# Nanobody design against a Prevotella DUF2693 domain-containing protein

The target is a DUF2693 domain-containing protein from Prevotella sp.

Target sequence: MMSKTISIQTDESRRMMSSWTLELANWLMSEKDMTRREAFLKAHLVRRLLDGLGQGVVVFQYRKENGEIRQARGTLCPGVSEDFDHYEYKRDDSDAFSCADERGVYVYFDLDRRAFRSFAAWRLVEVITEN

Starting nanobody, numbered sequentially along the chain: QVQLVESGGGLVQAGGSLRLSCAASGFDVGMPHMHWYRQAPGKEREWVAAINSGGSRIHYADSVKGRFTISRDNAKNTVYLQMNSLKPEDTAVYYCNVINPFNFSKKNMYWGQGTQVTVSS

Modelled complex:
Amino acid sequence: MMSKTISIQTDESRRMMSSWTLELANWLMSEKDMTRREAFLKAHLVRRLLDGLGQGVVVFQYRKENGEIRQARGTLCPGVSEDFDHYEYKRDDSDAFSCADERGVYVYFDLDRRAFRSFAAWRLVEVITEN
Amino acid sequence: QVQLVESGGGLVQAGGSLRLSCAASGFDVGMPHMHWYRQAPGKEREWVAAINSGGSRIHYADSVKGRFTISRDNAKNTVYLQMNSLKPEDTAVYYCNVINPFNFSKKNMYWGQGTQVTVSS
Repeated sequence: MMSKTISIQTDESRRMMSSWTLELANWLMSEKDMTRREAFLKAHLVRRLLDGLGQGVVVFQYRKENGEIRQARGTLCPGVSEDFDHYEYKRDDSDAFSCADERGVYVYFDLDRRAFRSFAAWRLVEVITEN
Repeated sequence: QVQLVESGGGLVQAGGSLRLSCAASGFDVGMPHMHWYRQAPGKEREWVAAINSGGSRIHYADSVKGRFTISRDNAKNTVYLQMNSLKPEDTAVYYCNVINPFNFSKKNMYWGQGTQVTVSS
């Protein structure tokens, strides 16, 4: 028996309630002291960004650890950048993903830096363009 | 948690064909973006081919264009590399690589253990 009435007739409602998005939102509430509303909005924004990065190039903004706002052009989609497609991976633990081992931290290939960078979910500001 | 298992390698005569498979599991959301790399003994790891999650964007290294075909079967979470007209210089360990930003675990990039392809003259 459902304690709350939710219309489950749209794909949007199902996406908002996906286990991945819920896990991130719950984590943001517990570990970053976000309100429920803030955490869900942020989790959905991160999900939107990651979906877009997989489909092509996204322009987005995040706050760096030093407080500066960075506008980035990024991708995780094969075939849109020779620099990404042919990025030379090293074998040791100094690979570009070591900082992304932290929960809530995500990597993307930065087209202007021509290297992998990362952002923290709680510091994502905006998704500007998708594709 | 995340597993990548390559298979289909072996010994083949020059001019022959092999089909490699990379079975992926442990992902939370969607099919990952997949790459094939190869590494001959004593050489740097070399990119071979890439395919996006939907299969709509495919790219090849110049050295394999026209001979290799990458494809995927999302129902089986498997990516394939069909290798035709094989040459001795294709001899290498072939690795699949995945970048999946939706994996809530520690890493967003994973490598398989590799499968040996040996092409004899």

The complexes described here are computer models, and every binding outcome is a prediction drawn from them, not a measurement.

Step 1. Binder Pro101, in CDR3, changes to Leu. The starting design, which serves as the first reference, cannot be placed reliably on the target, so the proline has no known partners. Predicted affinity is retained at about the reference level. The variant is no easier to place, and Pro101 stays.

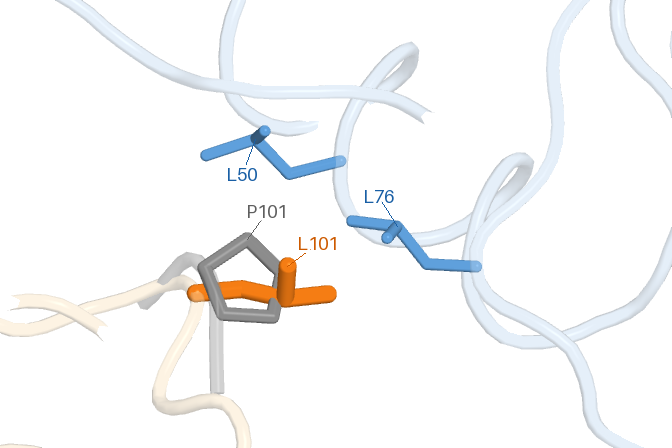
Pro101 to Leu near target Leu50 and Leu76, with the old side chain gray, the new one orange and target residues blue. The close-ups each come from a single predicted structure, whose polar contacts are dashed; the description keeps to bonds found in a majority of the models.

Step 2. The binder takes Ser56 to Asp in CDR2 and Lys106 to Gly in CDR3, again with no dependable contacts to start from. With both installed, it is expected to be a superior binder. A pose emerges in which Gly106 grazes target Asp101 and Glu102, while Asp56 has no consistent partner. Glycine may let CDR3 settle against the target, though neither change is tested alone. This variant becomes the reference.

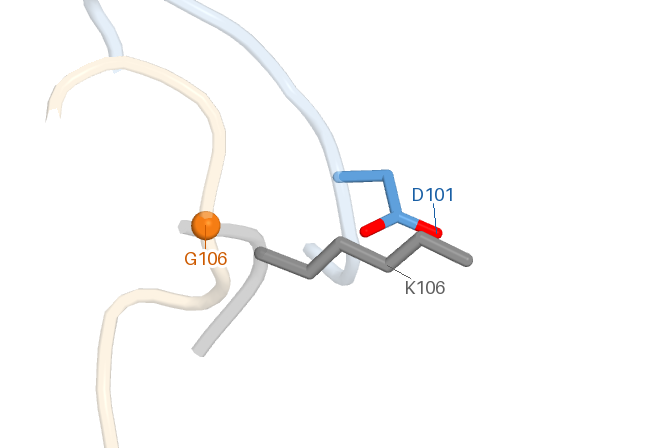
Lys106 to Gly, shown with target Asp101.

Step 3. Binder Asn103, a CDR3 residue with no lasting hold on the target, changes to Ser. The computed verdict is that this destabilizes binding. The pose becomes uncertain, and no lost contact of the asparagine explains why. The reference keeps Asn103.

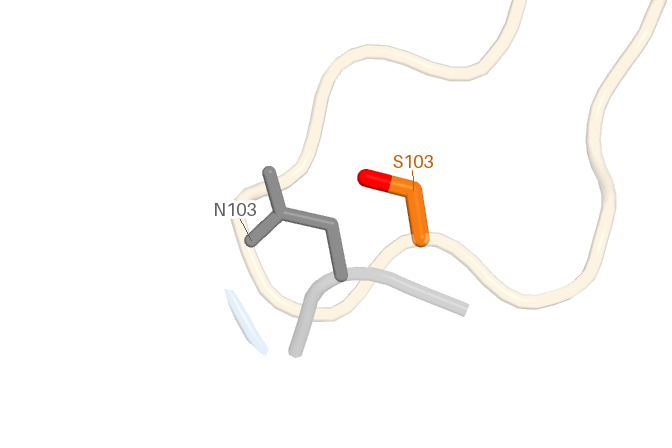
Asn103 to Ser, with no target residue close enough to draw.

Step 4. The binder changes are Val29 to Lys in CDR1, Ala50 to Leu and Asp56 to Ser in CDR2, and Gly106 to Gln. Val29 brushes target Met16, Ala50 rests on target Pro78, Asp56 has no regular partner, and Gly106 skims target Asp101 and Glu102. After these changes, the model shows a large loss in affinity, and the binder has no trustworthy placement. Larger side chains at 50 or 106 may crowd the interface, but the cause is not isolated. All are discarded.

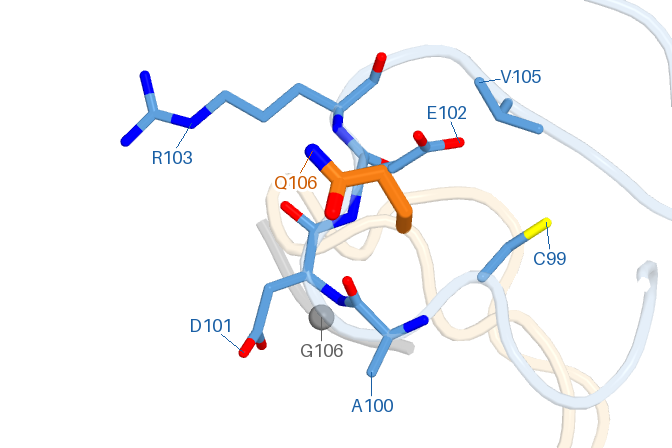
Gly106 to Gln beside target residues Cys99 through Arg103 and Val105, with the variant laid onto the earlier design's pose.

Step 5. Binder Ile99, which lies against target Leu76 from the base of CDR3, changes to Asn. The predicted outcome is a loss of binding to the target. The pose is no longer well defined, probably because a polar amide is a poor substitute for a branched hydrocarbon next to leucine. Ile99 stays.

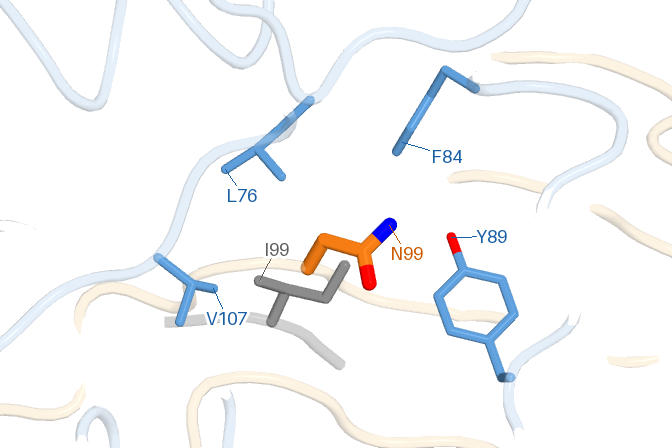
Ile99 to Asn, shown with target Leu76, Phe84, Tyr89 and Val107.

Step 6. The binder takes Pro32 to Ser in CDR1, with Phe102 to Tyr, Phe104 to Leu and Asn108 to His in CDR3. Pro32 has no persistent contact. On the target, Phe102 touches Met16, Trp20 and Arg47, while Phe104 touches Leu24, Trp27 and Arg103. Asn108 meets target Val107 and hydrogen-bonds to the backbone of target Val105. Predicted affinity improves over the reference, and all four changes carry forward.

The pose shifts. Tyr102 sits against target Met17, Trp20 and Leu50, hydrogen-bonding to Trp20 through its backbone and also to Asp51. Leu104 lines the target helix at Trp20, Glu23 and Leu24. His108 keeps its predecessor's contacts, reaches target Phe97 and Ala100, and bonds to the Ala100 backbone. Ser32 stays uninvolved. Binder Asp28 and Met31 gain contact with target Met16, while binder Tyr37 and Asn100 lose hydrogen bonds. The tyrosine hydroxyl plausibly helps, but credit belongs to the set.

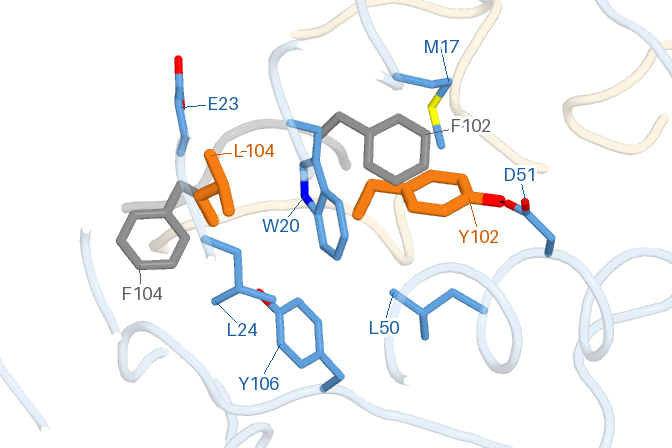
Phe104 to Leu and Phe102 to Tyr, among target Met17, Trp20, Glu23, Leu24, Leu50, Asp51 and Tyr106.

Step 7. Binder Asp56, which now hydrogen-bonds to target Gln55, changes to Gly. With glycine installed, the design is predicted to be an inferior binder. The bond disappears, the pose moves, and binder Asp28 leaves target Met16. The carboxylate likely helps hold CDR2 in position, so Asp56 stays.

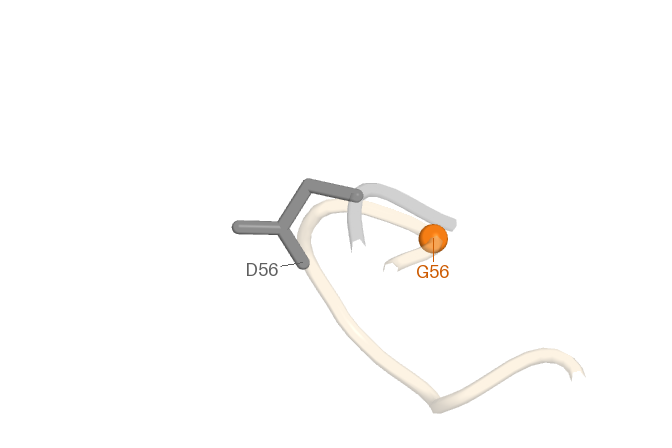
Asp56 to Gly, with the old binder laid onto the new pose and no target residue near enough to draw.

Step 8. Binder Gly54 changes to Asp, together with Asp56 to Gly. In this CDR2 pair, only Asp56 engages the target steadily, through Gln55. The modelled verdict is destabilizing for binding. Asp54 takes over the bond to Gln55 and binder Lys107 gains contact with target Asp101, but binder Asp28 and His59 lose target Met16 and Pro78, respectively. The same bond made from another position apparently does not make up for Asp56. Neither change is kept.

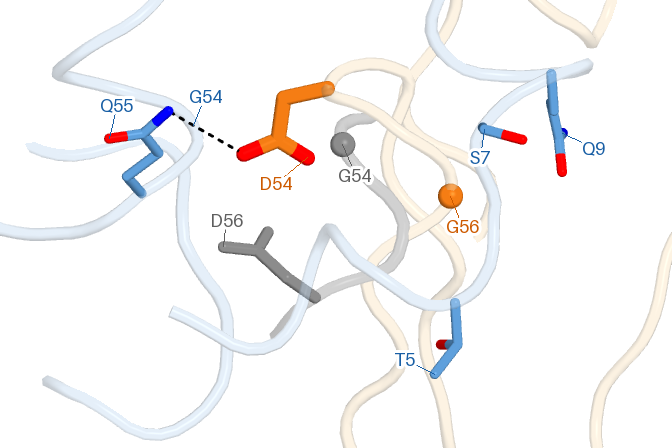
Gly54 to Asp and Asp56 to Gly, shown with target Thr5, Ser7, Gln9, Gly54 and Gln55.

Step 9. Binder Lys107, in CDR3 and just within reach of target Asp101, changes to Gln. Afterward, the binder is expected to lose affinity relative to the reference. Glutamine makes the same faint contact, and binder Asp28 parts from target Met16. The contacts explain little, though removing a positive charge near an acidic target loop may matter. Lys107 stays.

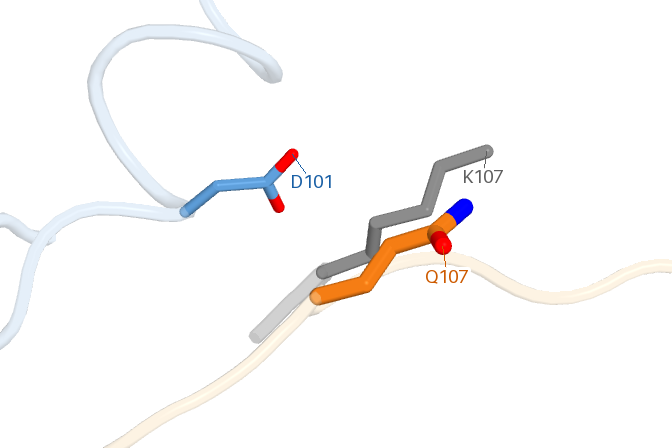
Lys107 to Gln, shown with target Asp101.

Step 10. Binder Met109, in CDR3 against target Tyr89 and Phe97, changes to Phe. The computed outcome is a gain in binding to the target. The ring contacts target Phe97, Val107 and Phe116, and probably fills this hydrophobic patch better than flexible methionine. Elsewhere, binder Tyr37 bonds to the backbone of target Tyr87, binder Trp47 meets target His86, and binder Arg57 meets target Pro78. The variant becomes the reference.

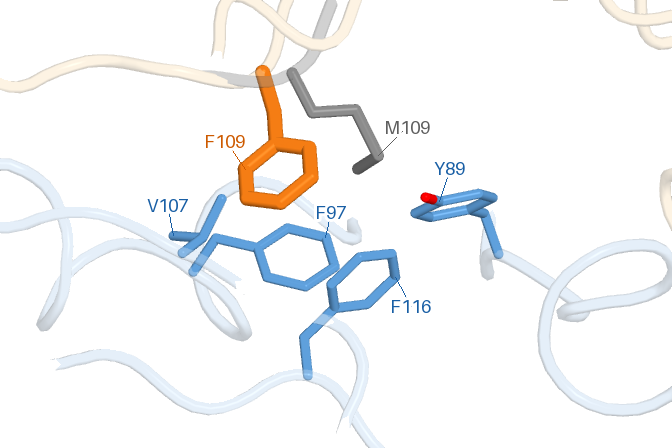
Met109 to Phe, among target Tyr89, Phe97, Val107 and Phe116.

Step 11. The binder changes are Gly30 to Ile in CDR1, Arg57 to Ser and Ile58 to Thr in CDR2, and Phe109 to Met. The Gly30 backbone bonds to target Gln9. Arg57 bonds to the target Gln55 backbone and lies along Cys77 and Pro78, Ile58 has no stable partner, and Phe109 occupies its hydrophobic patch. Predicted affinity is greatly diminished versus the reference.

In a shifted pose, Ile30 touches target Glu12, Ser13 and Met16, Ser57 and Thr58 hold nothing, and Met109 returns to target Tyr89 and Phe97. Binder Tyr37 and Asp56 lose their hydrogen bonds. Undoing step 10 probably accounts for some of the loss, and removing Arg57 may add to it. The reference stands.

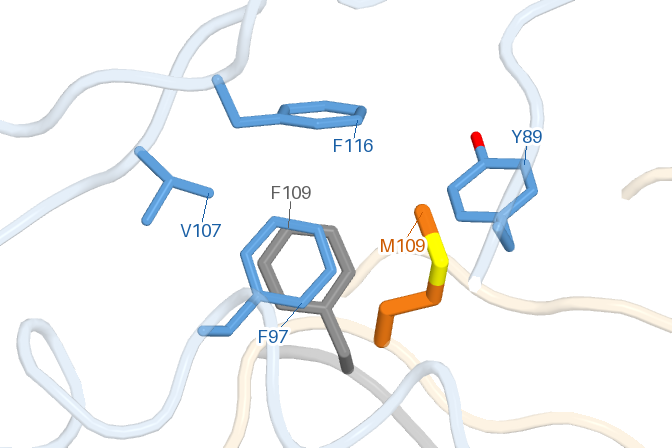
Phe109 to Met, among target Tyr89, Phe97, Val107 and Phe116.

Step 12. Binder Tyr102 changes to Leu. The tyrosine contacts target Met17, Trp20 and Leu50, with hydrogen bonds to Trp20 and Asp51. With leucine installed, the design is modelled as a far inferior binder. Leu102 touches only target Trp20 and Arg47, and both bonds vanish. The pose shifts, and binder His33, Tyr37 and Trp47 lose their partners Leu76, Tyr87 and His86. Hydrophobicity alone seems insufficient here, and Tyr102 stays.

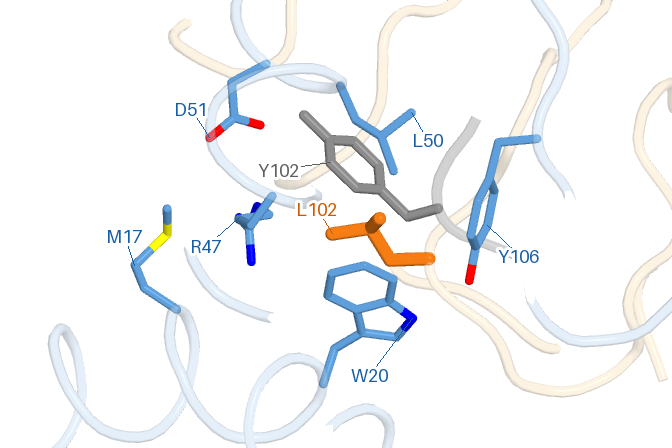
Tyr102 to Leu, shown with target Met17, Trp20, Arg47, Leu50, Asp51 and Tyr106.

Step 13. Binder Gly106, lightly touching the target loop from Ala100 to Arg103, changes to Arg. The predicted effect on binding is destabilizing. Arginine only grazes target Ala100 and Asp101, forming no salt bridge, while binder Met31 and Tyr102 lose target Met17 and binder Arg57 loses target Pro78. The position may need glycine's small size or backbone freedom, which would also fit steps 2 and 4. Gly106 stays.

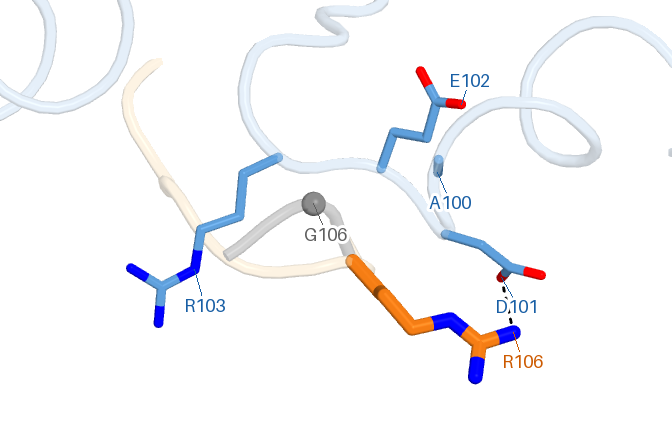
Gly106 to Arg, beside target Ala100, Asp101, Glu102 and Arg103.

Step 14. Binder Tyr102, with its contacts to target Met17, Trp20, Leu50 and Asp51, changes to Trp. After this change, the binder shows a large predicted loss in affinity. Tryptophan touches all those residues plus target Arg47 and keeps the backbone bond to Trp20, but it does not hydrogen-bond to Asp51. Binder Tyr37 again loses its bond to target Tyr87. Taken with step 12, this suggests that tyrosine's shape and hydroxyl matter more than sheer bulk. Tyr102 stays.

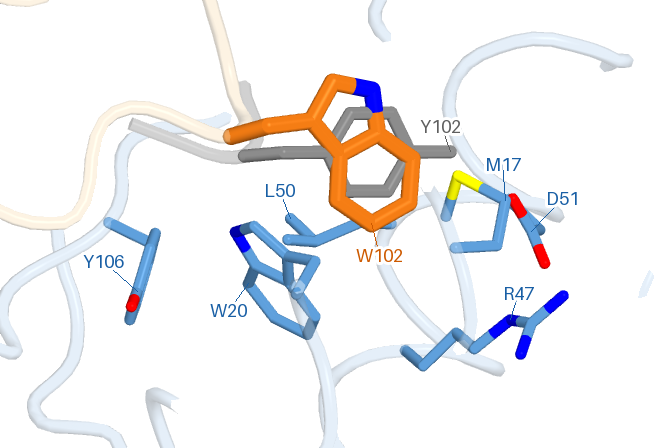
Tyr102 to Trp, shown with target Met17, Trp20, Arg47, Leu50, Asp51 and Tyr106.

Step 15. The binder takes Asp28 to Phe, Gly55 to Ala, Asp56 to Asn and Pro101 to Arg, spanning all three CDRs. Asp28 bonds to target Ser13 and touches Met16, while Gly55 has no steady partner. Asp56 bonds to target Gln55 and touches Lys4, and Pro101 skirts target Leu50, Leu76 and Tyr106. The expected outcome is a severe loss of binding. No reliable pose remains. Losing two carboxylates or placing a charge beside leucines could be responsible, but the effects cannot be separated. None is kept.

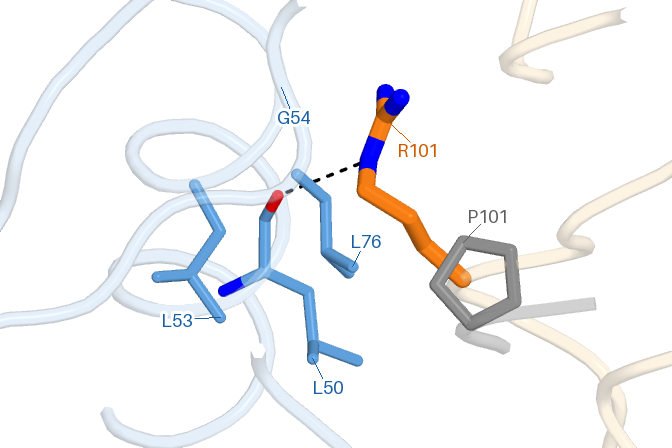
Pro101 to Arg, shown with target Leu50, Leu53, Gly54 and Leu76.

Step 16. Binder Asn103, now in faint contact with target Tyr106, changes to Ser. Computed affinity improves over the reference, and the change is kept. Ser103 hydrogen-bonds to Tyr106 through its backbone, perhaps because the smaller side chain lets CDR3 settle closer. The same change is unfavorable in step 3, so its value seems to depend on the changes accepted since.

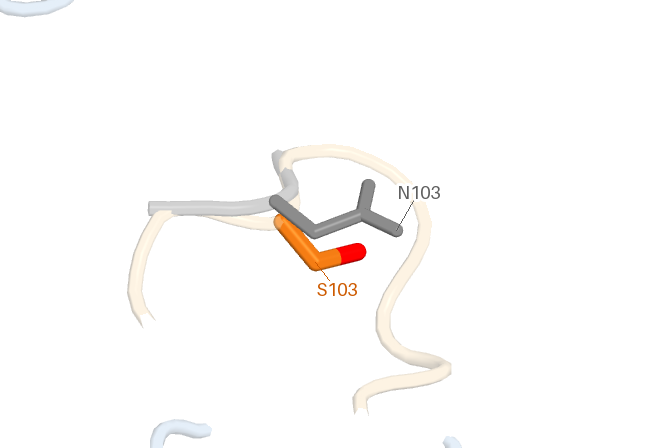
Asn103 to Ser, with no target residue within drawing distance.

The step 16 variant is the best design overall, with a confidently modelled interface and far better predicted binding than the start. It carries Pro32 to Ser, Ser56 to Asp, Phe102 to Tyr, Asn103 to Ser, Phe104 to Leu, Lys106 to Gly, Asn108 to His and Met109 to Phe.

Final sequence: QVQLVESGGGLVQAGGSLRLSCAASGFDVGMSHMHWYRQAPGKEREWVAAINSGGDRIHYADSVKGRFTISRDNAKNTVYLQMNSLKPEDTAVYYCNVINPYSLSGKHFYWGQGTQVTVSS

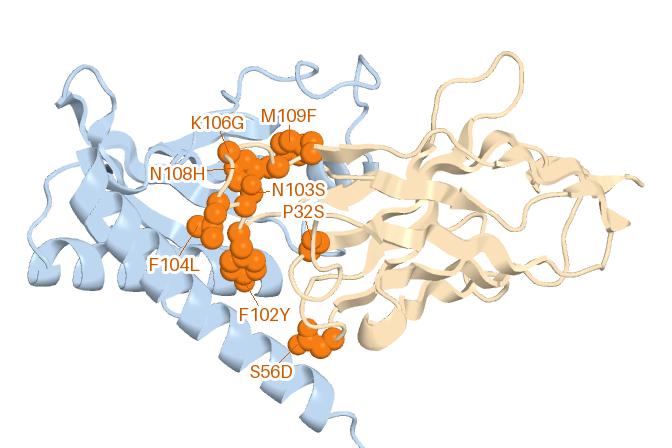
The final complex, with the target pale blue, the binder pale orange and side chains that differ from the start as orange spheres.

Against this target, the predictions favor a CDR3 that combines hydrophobic packing with well-placed hydrogen bonds. Binder position 102 wants tyrosine, lying against target Trp20 and Leu50 and bonding to Asp51. Position 109 prefers phenylalanine among target Tyr89, Phe97, Val107 and Phe116, and position 99 suits a hydrophobic isoleucine against target Leu76, Phe84 and Phe116. Small residues suit 106 and, in the final context, 103, while 107 prefers lysine to glutamine. Binder Leu104 on the target's Trp20 helix and His108 on its Val105 strand also contribute contacts, though neither is tested alone.

In CDR2, the models favor Asp56 bonded to target Gln55, with binder Ala50, Asn52, Arg57 and His59 gathered around target Pro78. Framework residues Tyr37, Trp47 and Trp111 cover the target from Asp85 to Tyr89. Binder Glu44 remains close to the like-charged target Glu88, and no step alters it.

The predictions argue against leucine or tryptophan at binder position 102, a polar amide at 99, arginine at 106, and removing or relocating the carboxylate at 56.